Editing a nanobody on a Nocardia carrier domain, candidate by candidate

The most distinctive residue of this site is a serine at the start of a helix. In carrier proteins, this serine typically holds the flexible arm that ferries the cargo. The target is a carrier domain-containing protein from Nocardia, and the sequence shown may be one domain of it. The binder is a nanobody, whose three variable loops (CDR1, CDR2 and CDR3) do the gripping. Structures and outcomes alike are computed: each verdict on binding rests on a model's prediction of the interface, not on a measurement.

Target sequence: MNRAEVVAEIFALIKRFLPEYEGGNDESISFTAAGVDSLTTVDLIVASESKFGVEIPDTELPKLTTVSDLADYVMQHESDESGAA

Starting nanobody, numbered sequentially along the chain: QVQLQESGGGLVQAGGSLRLSCAASGGSLSRGLVGWFRQAPGKEREFVAASLEVFGEIYYADSVRGRFTISRDNAKNTVYLEMNSLKPEDTAVYYCAAIKGGRGYYYDPADYDFWGQGTQVTVSS

The predicted pose of the binder on its target:
């Protein structure tokens, strides 16, 4: 997947978990400012791991505060999937 | 699948301290919201404290703030409730509970998926 496709899929996941989401396509807004609470953020991260075939360690979760942060992580760690076996 | 087991309850004098433990098996609690609830005779189950460790979030009921501390030992997959300055009003059965994903408010027992069996705390005057 290219980065634009990854971003689009992340917003699709957000809208699935938050049907009333009104933040548009601004990937730079924080999850908190977009109305995504901490439990919903965990669900988003878990769904993203499955969707994109990446592993996101617990120590990384608090650093991923925007759609952009999550998309960048996915793009950087696609090769790490092959090492996870 | 996740099983929770409380321990550490007992009889203590007012002003005393107890530490409750909640040991988990069948899954890690690190991405889950873990809460403590209590139920006194004739009352509804009420929120005491909760934590969501991956984000460092900790919540307390106003009645216990400053007296109780929630903490974790990840190596033992165990959550603690350290209770200080105990009052007779703290007398209750204390329950450990967890949400493993997706939903809910930390203060609402209906939103928790997994529950322990409870441990009795009795504070004498």

The distinctive serine is the target's S38. Around it lie greasy residues (L39, V42, L61, P62) and acidic ones (D43, E49, D58). In the starting model, the binder's E57 and F55 in CDR2 meet S38, by a hydrogen bond and by contact, and L52 leans on it too. F55 also covers T41, V42 and P62, while V54 sits against D58 and L61. In CDR1, R31 forms salt bridges with E49 and D58, S30 hydrogen-bonds to D58, and L33 covers L39. In CDR3, I99 also covers L39, and the backbone of G102 hydrogen-bonds to D43. Each candidate below edits the best design so far, and its edits stay only if the predicted binding improves.

If L52G in CDR2 and G101A in CDR3 are introduced, the predicted verdict for binding is a large impairment, so neither edit is kept. Before the change, L52 rests on the target's S38 and G101 only grazes D43. The variant's own placement is too uncertain to say what replaces these contacts. Glycine has no side chain to stand in for leucine's, which may contribute, but the two edits cannot be separated.

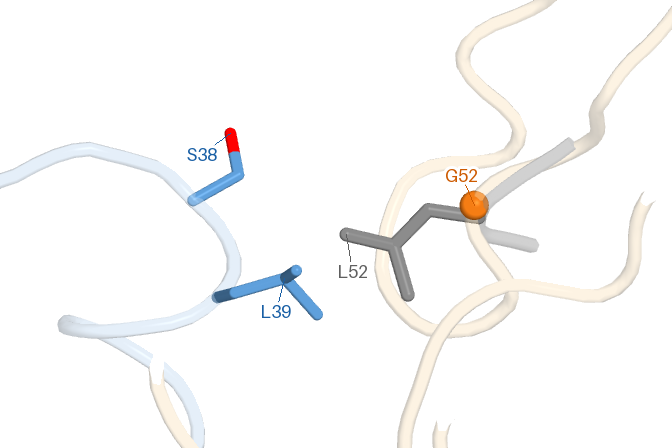
L52G in the binder, with the old side chain in gray, the new residue in orange and target residues S38 and L39 in blue, the variant laid onto the earlier design's pose. Only one of the repeated predictions is pictured each time, with dashes for its possible hydrogen bonds; some don't hold up in repeat predictions, and the text doesn't count them.

Shown here is the binder carrying S30N and R31T, neighbors in CDR1, which is predicted to underperform the best design so far by a wide margin. The edits are dropped. R31 starts with salt bridges to the target's E49 and D58, a hydrogen bond from its side chain to the backbone of I56, and contact with L61; S30 hydrogen-bonds to D58. The new contacts cannot be read with confidence. Threonine carries no charge, so it cannot rebuild the salt bridges, a probable part of the loss. What S30N adds is unclear.

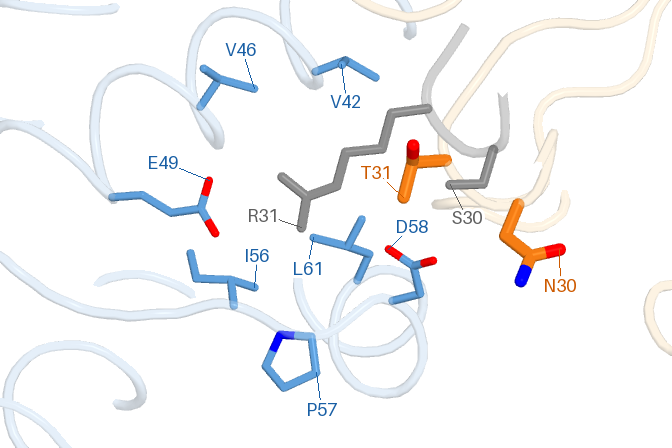
S30N and R31T in the binder, beside target residues V42, V46, E49, I56, P57, D58 and L61.

Of the two, the best design so far and the variant with E57L and I99T, the better predicted binder is the best design so far, by a large margin. It therefore stands. E57, in CDR2, hydrogen-bonds to the target's S38, and I99, in CDR3, covers L39. The model does not settle on a reliable arrangement for the variant. Leucine's side chain cannot hydrogen-bond, so the link to S38 is probably lost, though I99T may do harm as well.

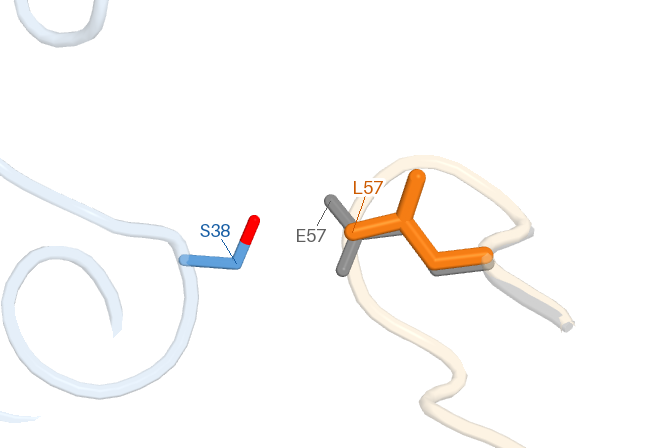
E57L in the binder, beside target residue S38, the variant laid onto the earlier design's pose.

Following F55L in CDR2 and G104Q in CDR3, this binder is predicted to bind the target more weakly, and the edits are not carried forward. F55 spreads over the target's S38, T41, V42 and P62, while G104 makes only slight contact with L39. The variant's contacts are not clear enough to list. Leucine is greasy but lacks an aromatic ring, which may matter on this broad patch; the share due to G104Q is unknown.

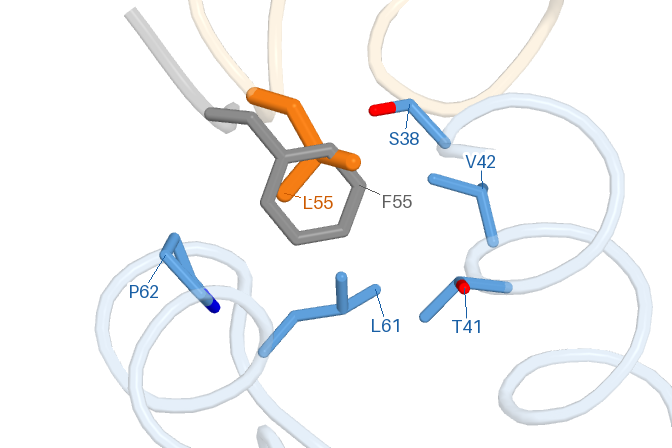
F55L in the binder, beside target residues S38, T41, V42, L61 and P62.

Think of L52P with G101H as a predicted downgrade to binding, and a large one, so the best design so far is unchanged. The first edit returns to the CDR2 leucine that rests on the target's S38; the second alters the CDR3 glycine beside D43. No dependable view of the new contacts exists. Proline is more rigid than leucine and may not suit this loop, but histidine is also far bulkier than glycine, and nothing here tells the two effects apart.

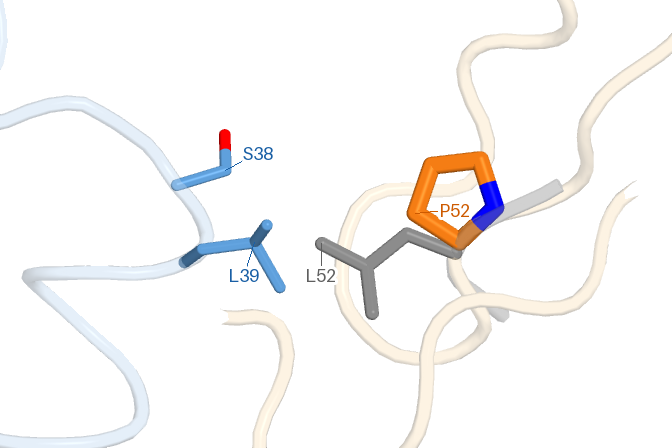
L52P in the binder, beside target residues S38 and L39, the variant laid onto the earlier design's pose.

If L52Y and G104R are introduced, the predicted verdict for binding is again a large impairment, and both edits are set aside. L52 touches the target's S38 from CDR2, and G104 has only a light brush with L39 from CDR3. How the variant would sit is uncertain. Both new side chains are much larger than the old ones, so crowding is a reasonable suspicion, without showing which edit matters more.

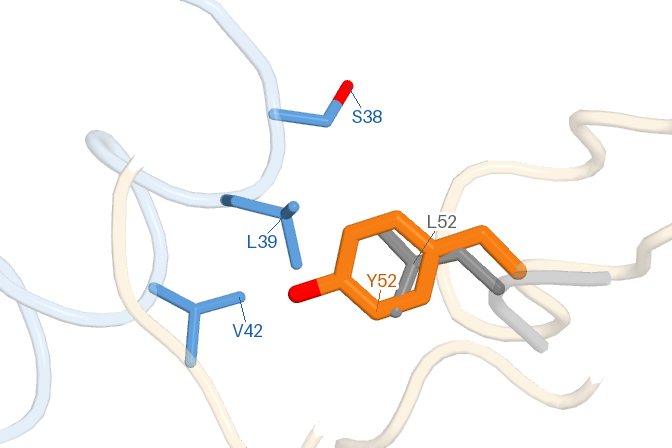
L52Y in the binder, beside target residues S38, L39 and V42.

Shown here is the binder carrying R31F in CDR1 and V54Y in CDR2, which is predicted to underperform the best design so far by far. It is not adopted. R31 holds the target's acids E49 and D58 through salt bridges and also reaches I56 and L61; V54 lies against D58 and L61. The variant's pose is too doubtful to interpret. Phenylalanine, like threonine earlier, has no charge to offer the two acids, a likely weakness, but V54Y changes the same area.

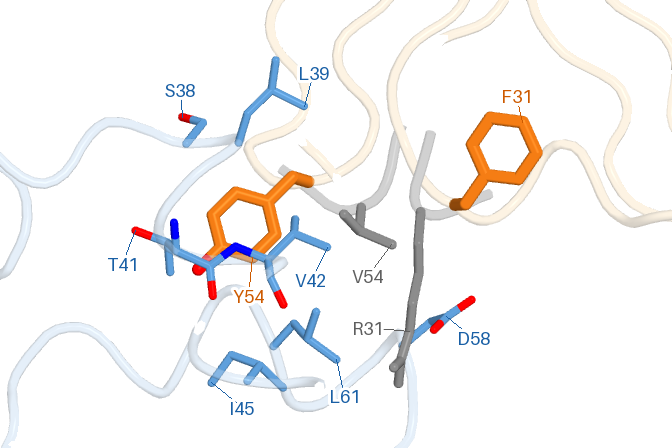
R31F and V54Y in the binder, beside target residues S38, L39, T41, V42, I45, D58 and L61, the variant laid onto the earlier design's pose.

Of the two, the best design so far and the variant with V34T and Y107D, the better predicted binder is neither: they come out about the same. The edits are not carried forward. V34 is in CDR1 and Y107 in CDR3, and neither has a steady contact with the target before or after the change. That absence probably explains why even a switch from an aromatic residue to an acid matters so little here.

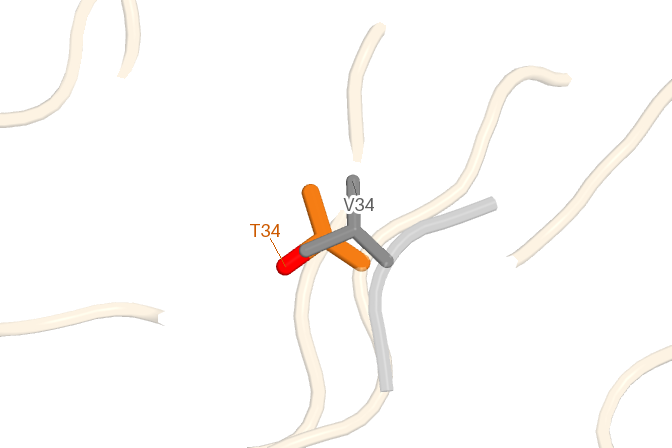
V34T in the binder, with no target residue close enough to be drawn.

Following S30F in CDR1 and E57D in CDR2, this binder is predicted to bind the target more weakly, and the best design so far remains. This time the contacts can be compared. D57 keeps the hydrogen bond to the target's S38. F30 still lies against D58 but no longer hydrogen-bonds to it, and V54 loses its own contact with D58. A greasy ring is a poor match for an acid, which may account for some of the loss.

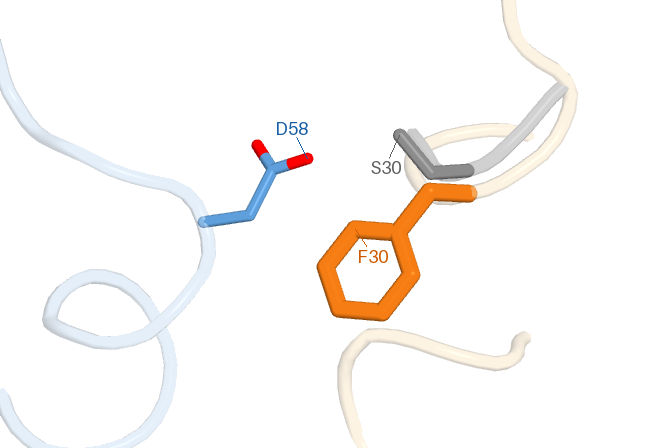
S30F in the binder, beside target residue D58.

Think of R103S with G104A, both in CDR3, as a predicted neutral edit for binding, with the outcome about the same. The earlier residues are retained. R103 has only a glancing contact with the target's D43, and S103 has an equally light one with D37. A104 stays at the edge of L39, just as G104 does. With so little contact at stake, a small effect seems reasonable.

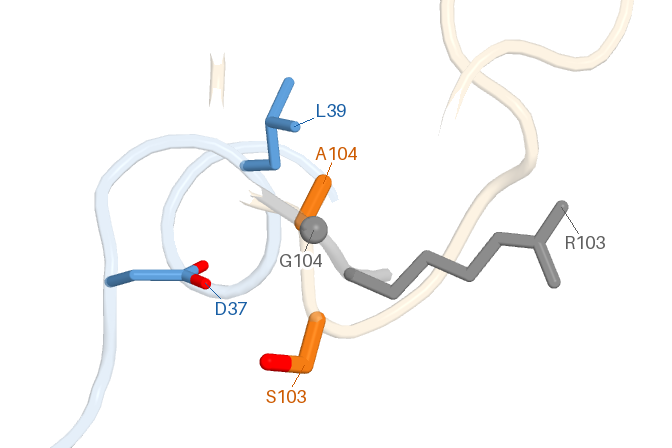
R103S and G104A in the binder, beside target residues D37 and L39, the old binder laid onto the new pose.

If L52H in CDR2 and G104V in CDR3 are introduced, the predicted verdict for binding is a large impairment, so the edits are discarded. L52 begins against the target's S38 and G104 at the fringe of L39. The new contacts cannot be trusted. Histidine is more polar than leucine and may serve this spot less well, but valine also adds bulk at the second position, so the cause stays open.

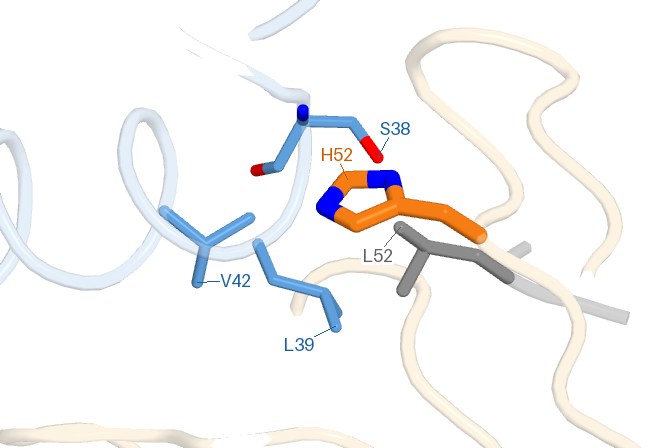
L52H in the binder, beside target residues S38, L39 and V42.

Shown here is the binder carrying G32T in CDR1 and F55Y in CDR2, which is predicted to outperform the best design so far. Both edits are carried forward. Y55 still covers the target's S38, V42 and P62; it gives up T41 and gains L61. T32, like G32, has no steady target contact. Tyrosine keeps the aromatic ring and adds a polar hydroxyl, which may suit this mixed patch, though G32T could also help indirectly.

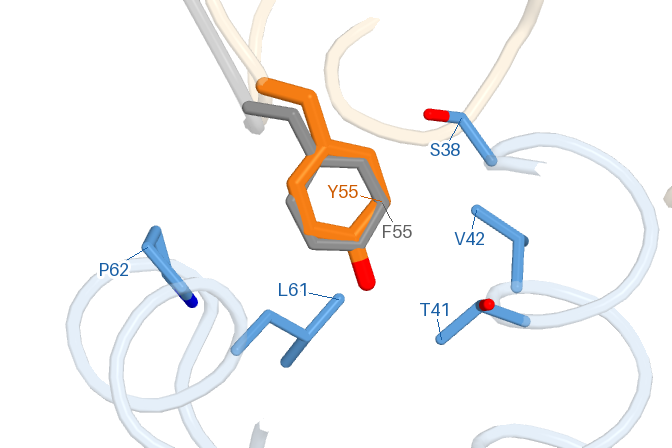
F55Y in the binder, beside target residues S38, T41, V42, L61 and P62.

Of the two, the best design so far and the variant with L33R and G102F, the better predicted binder is the best design so far, by a wide margin. It keeps L33 and G102. L33, in CDR1, covers the target's L39, and the backbone of G102, in CDR3, hydrogen-bonds to D43. The variant offers no reliable contacts to compare. Arginine's charge is a poor partner for a leucine, one possible reason, while G102F puts a large ring where there was no side chain.

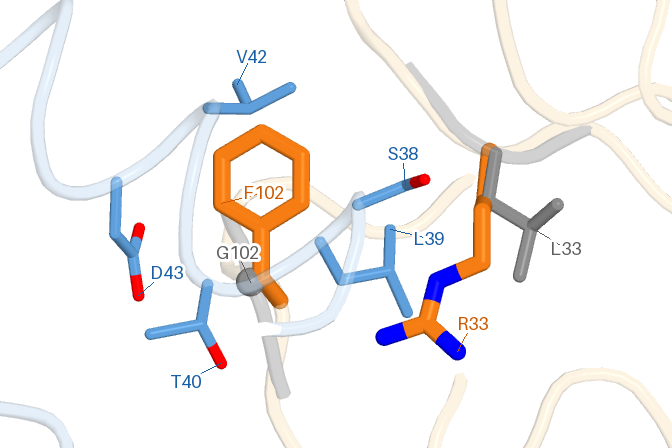
L33R and G102F in the binder, beside target residues S38, L39, T40, V42 and D43, the variant laid onto the earlier design's pose.

Following Y55G in CDR2 and G101W in CDR3, this binder is predicted to bind the target much more weakly, and Y55 and G101 stay. Y55 covers the target's S38, V42, L61 and P62, whereas G101 just skims D43. Where the altered loops would settle is unclear. Glycine leaves nothing to cover that patch, a probable loss, but the large tryptophan may be disruptive too.

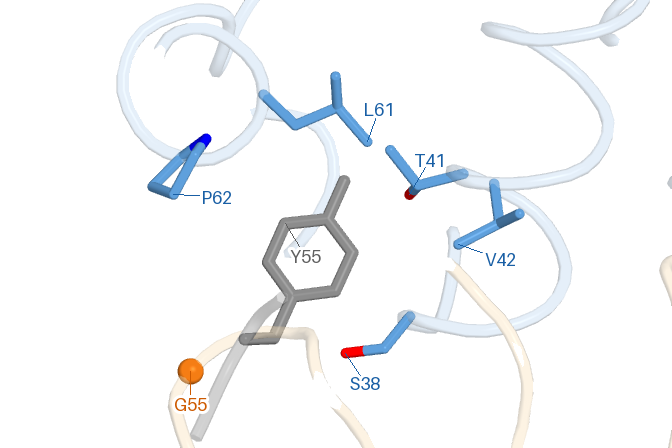
Y55G in the binder, beside target residues S38, T41, V42, L61 and P62, the variant laid onto the earlier design's pose.

Think of E57Y with G101A as a predicted downgrade to binding, and a large one, so neither edit is kept. E57 hydrogen-bonds to the target's S38 from CDR2, and G101 lies at the margin of D43 in CDR3. The replacement contacts remain unresolved. Tyrosine can hydrogen-bond, but it is bulkier than glutamate and not acidic, so it may fail to take over the same role. G101A may contribute as well.

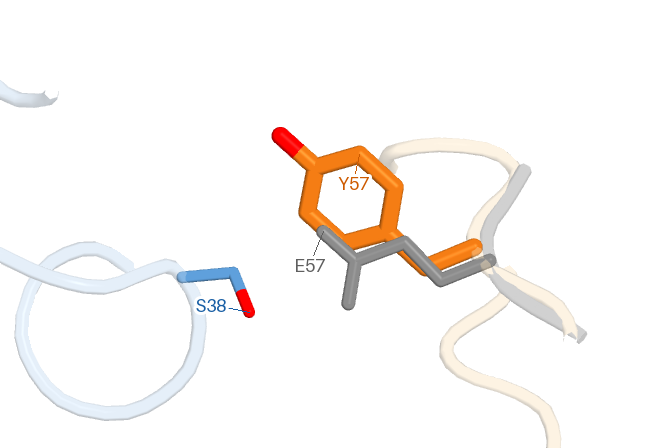
E57Y in the binder, beside target residue S38.

If L33Y in CDR1 and G104A in CDR3 are introduced, the predicted verdict for binding is improvement, and both edits join the best design so far. Y33 still covers the target's L39, and A104 still meets it only lightly. Elsewhere, R31 gains contact with V42, while L52 loses its contact with S38. Tyrosine's larger aromatic side chain may suit L39 well, but the edits arrive together and the credit cannot be divided.

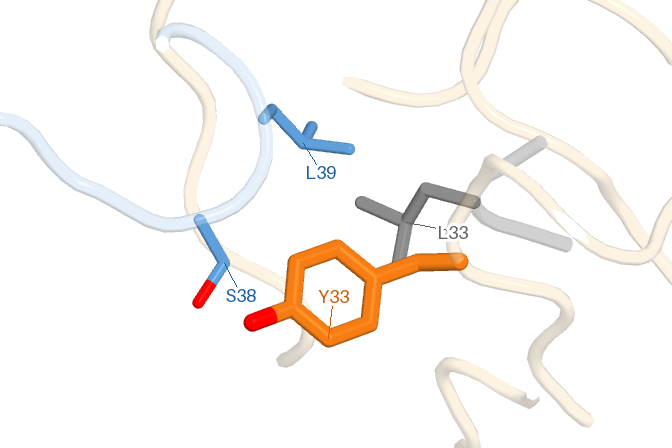
L33Y in the binder, beside target residues S38 and L39.

Shown here is the binder carrying E57L in CDR2 and G102Y in CDR3, which is predicted to underperform the best design so far by a large margin. The edits go no further. E57 supplies the hydrogen bond to the target's S38, and the backbone of G102 supplies one to D43. The variant's contacts cannot be established. Leucine cannot replace glutamate's hydrogen bond, a likely cost, and tyrosine at 102 may add another.

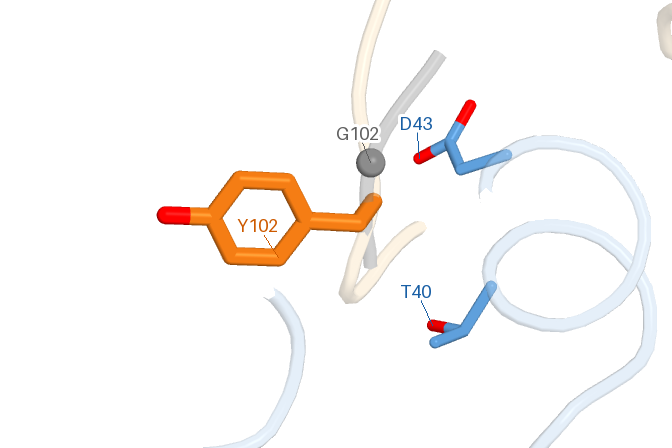
G102Y in the binder, beside target residues T40 and D43, the variant laid onto the earlier design's pose.

Of the two, the best design so far and the variant with V54L and Y55S, adjacent in CDR2, the better predicted binder is the best design so far, by far. Its V54 and Y55 are retained. V54 sits against the target's D58 and L61, and Y55 covers S38, V42, L61 and P62. The new arrangement is not dependable. Serine is small and has no ring, so it probably covers much less of the patch; the effect of V54L is not isolated.

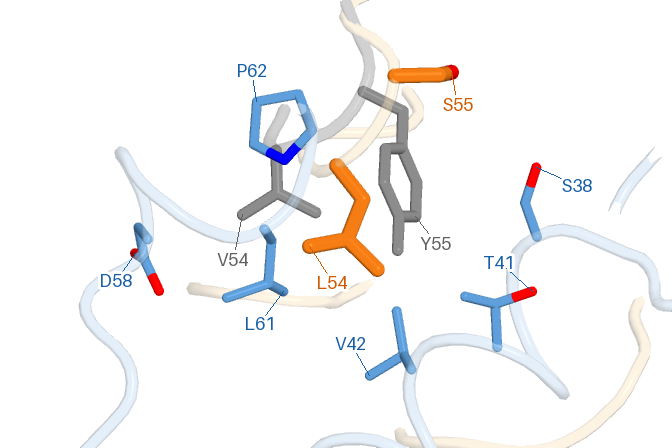
V54L and Y55S in the binder, beside target residues S38, T41, V42, D58, L61 and P62, the variant laid onto the earlier design's pose.

The overall best design therefore carries G32T, L33Y, F55Y and G104A. It is predicted to bind far better than the starting nanobody, although confidence in its modelled interface is only moderate. That model also places R103 against the target's L18 and in a salt bridge with E20.

Final nanobody: QVQLQESGGGLVQAGGSLRLSCAASGGSLSRTYVGWFRQAPGKEREFVAASLEVYGEIYYADSVRGRFTISRDNAKNTVYLEMNSLKPEDTAVYYCAAIKGGRAYYYDPADYDFWGQGTQVTVSS

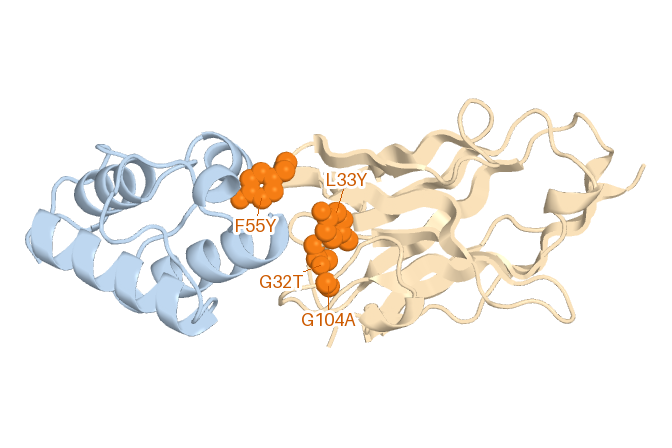
The whole final complex, with the target in pale blue, the binder in pale orange, and the changed side chains of G32T, L33Y, F55Y and G104A as orange spheres.

What does this target want from a binder? Beside S38, the predictions favor an aromatic residue at binder position 55, where tyrosine covers S38, V42, L61 and P62; leucine, glycine and serine all appear in weaker candidates. At 57 they favor an acid that hydrogen-bonds to S38. Aspartate keeps that bond, though in a weaker design, while leucine and tyrosine accompany large losses.

Toward the target's acids E49 and D58, the predictions favor a positive arginine at 31 and a small, polar serine at 30. Valine at 54 is best left alone, since both tyrosine and leucine come with large losses. Over L39, they favor tyrosine or leucine at 33 and isoleucine at 99, and caution against arginine at 33 and threonine at 99.

In CDR3, glycine looks safest at 101 and 102, the latter for its backbone hydrogen bond to D43. Position 104 accepts glycine or alanine, while glutamine, arginine and valine appear only in weaker candidates. Serine at 103 is neutral in the starting design, but the final model gives arginine there more to do. Leucine at 52 is a puzzle: every replacement comes with a large loss, yet its contact with S38 vanishes in an improved design, so its value may lie elsewhere. Since every candidate combines two edits, these preferences are cautious guides, not isolated effects.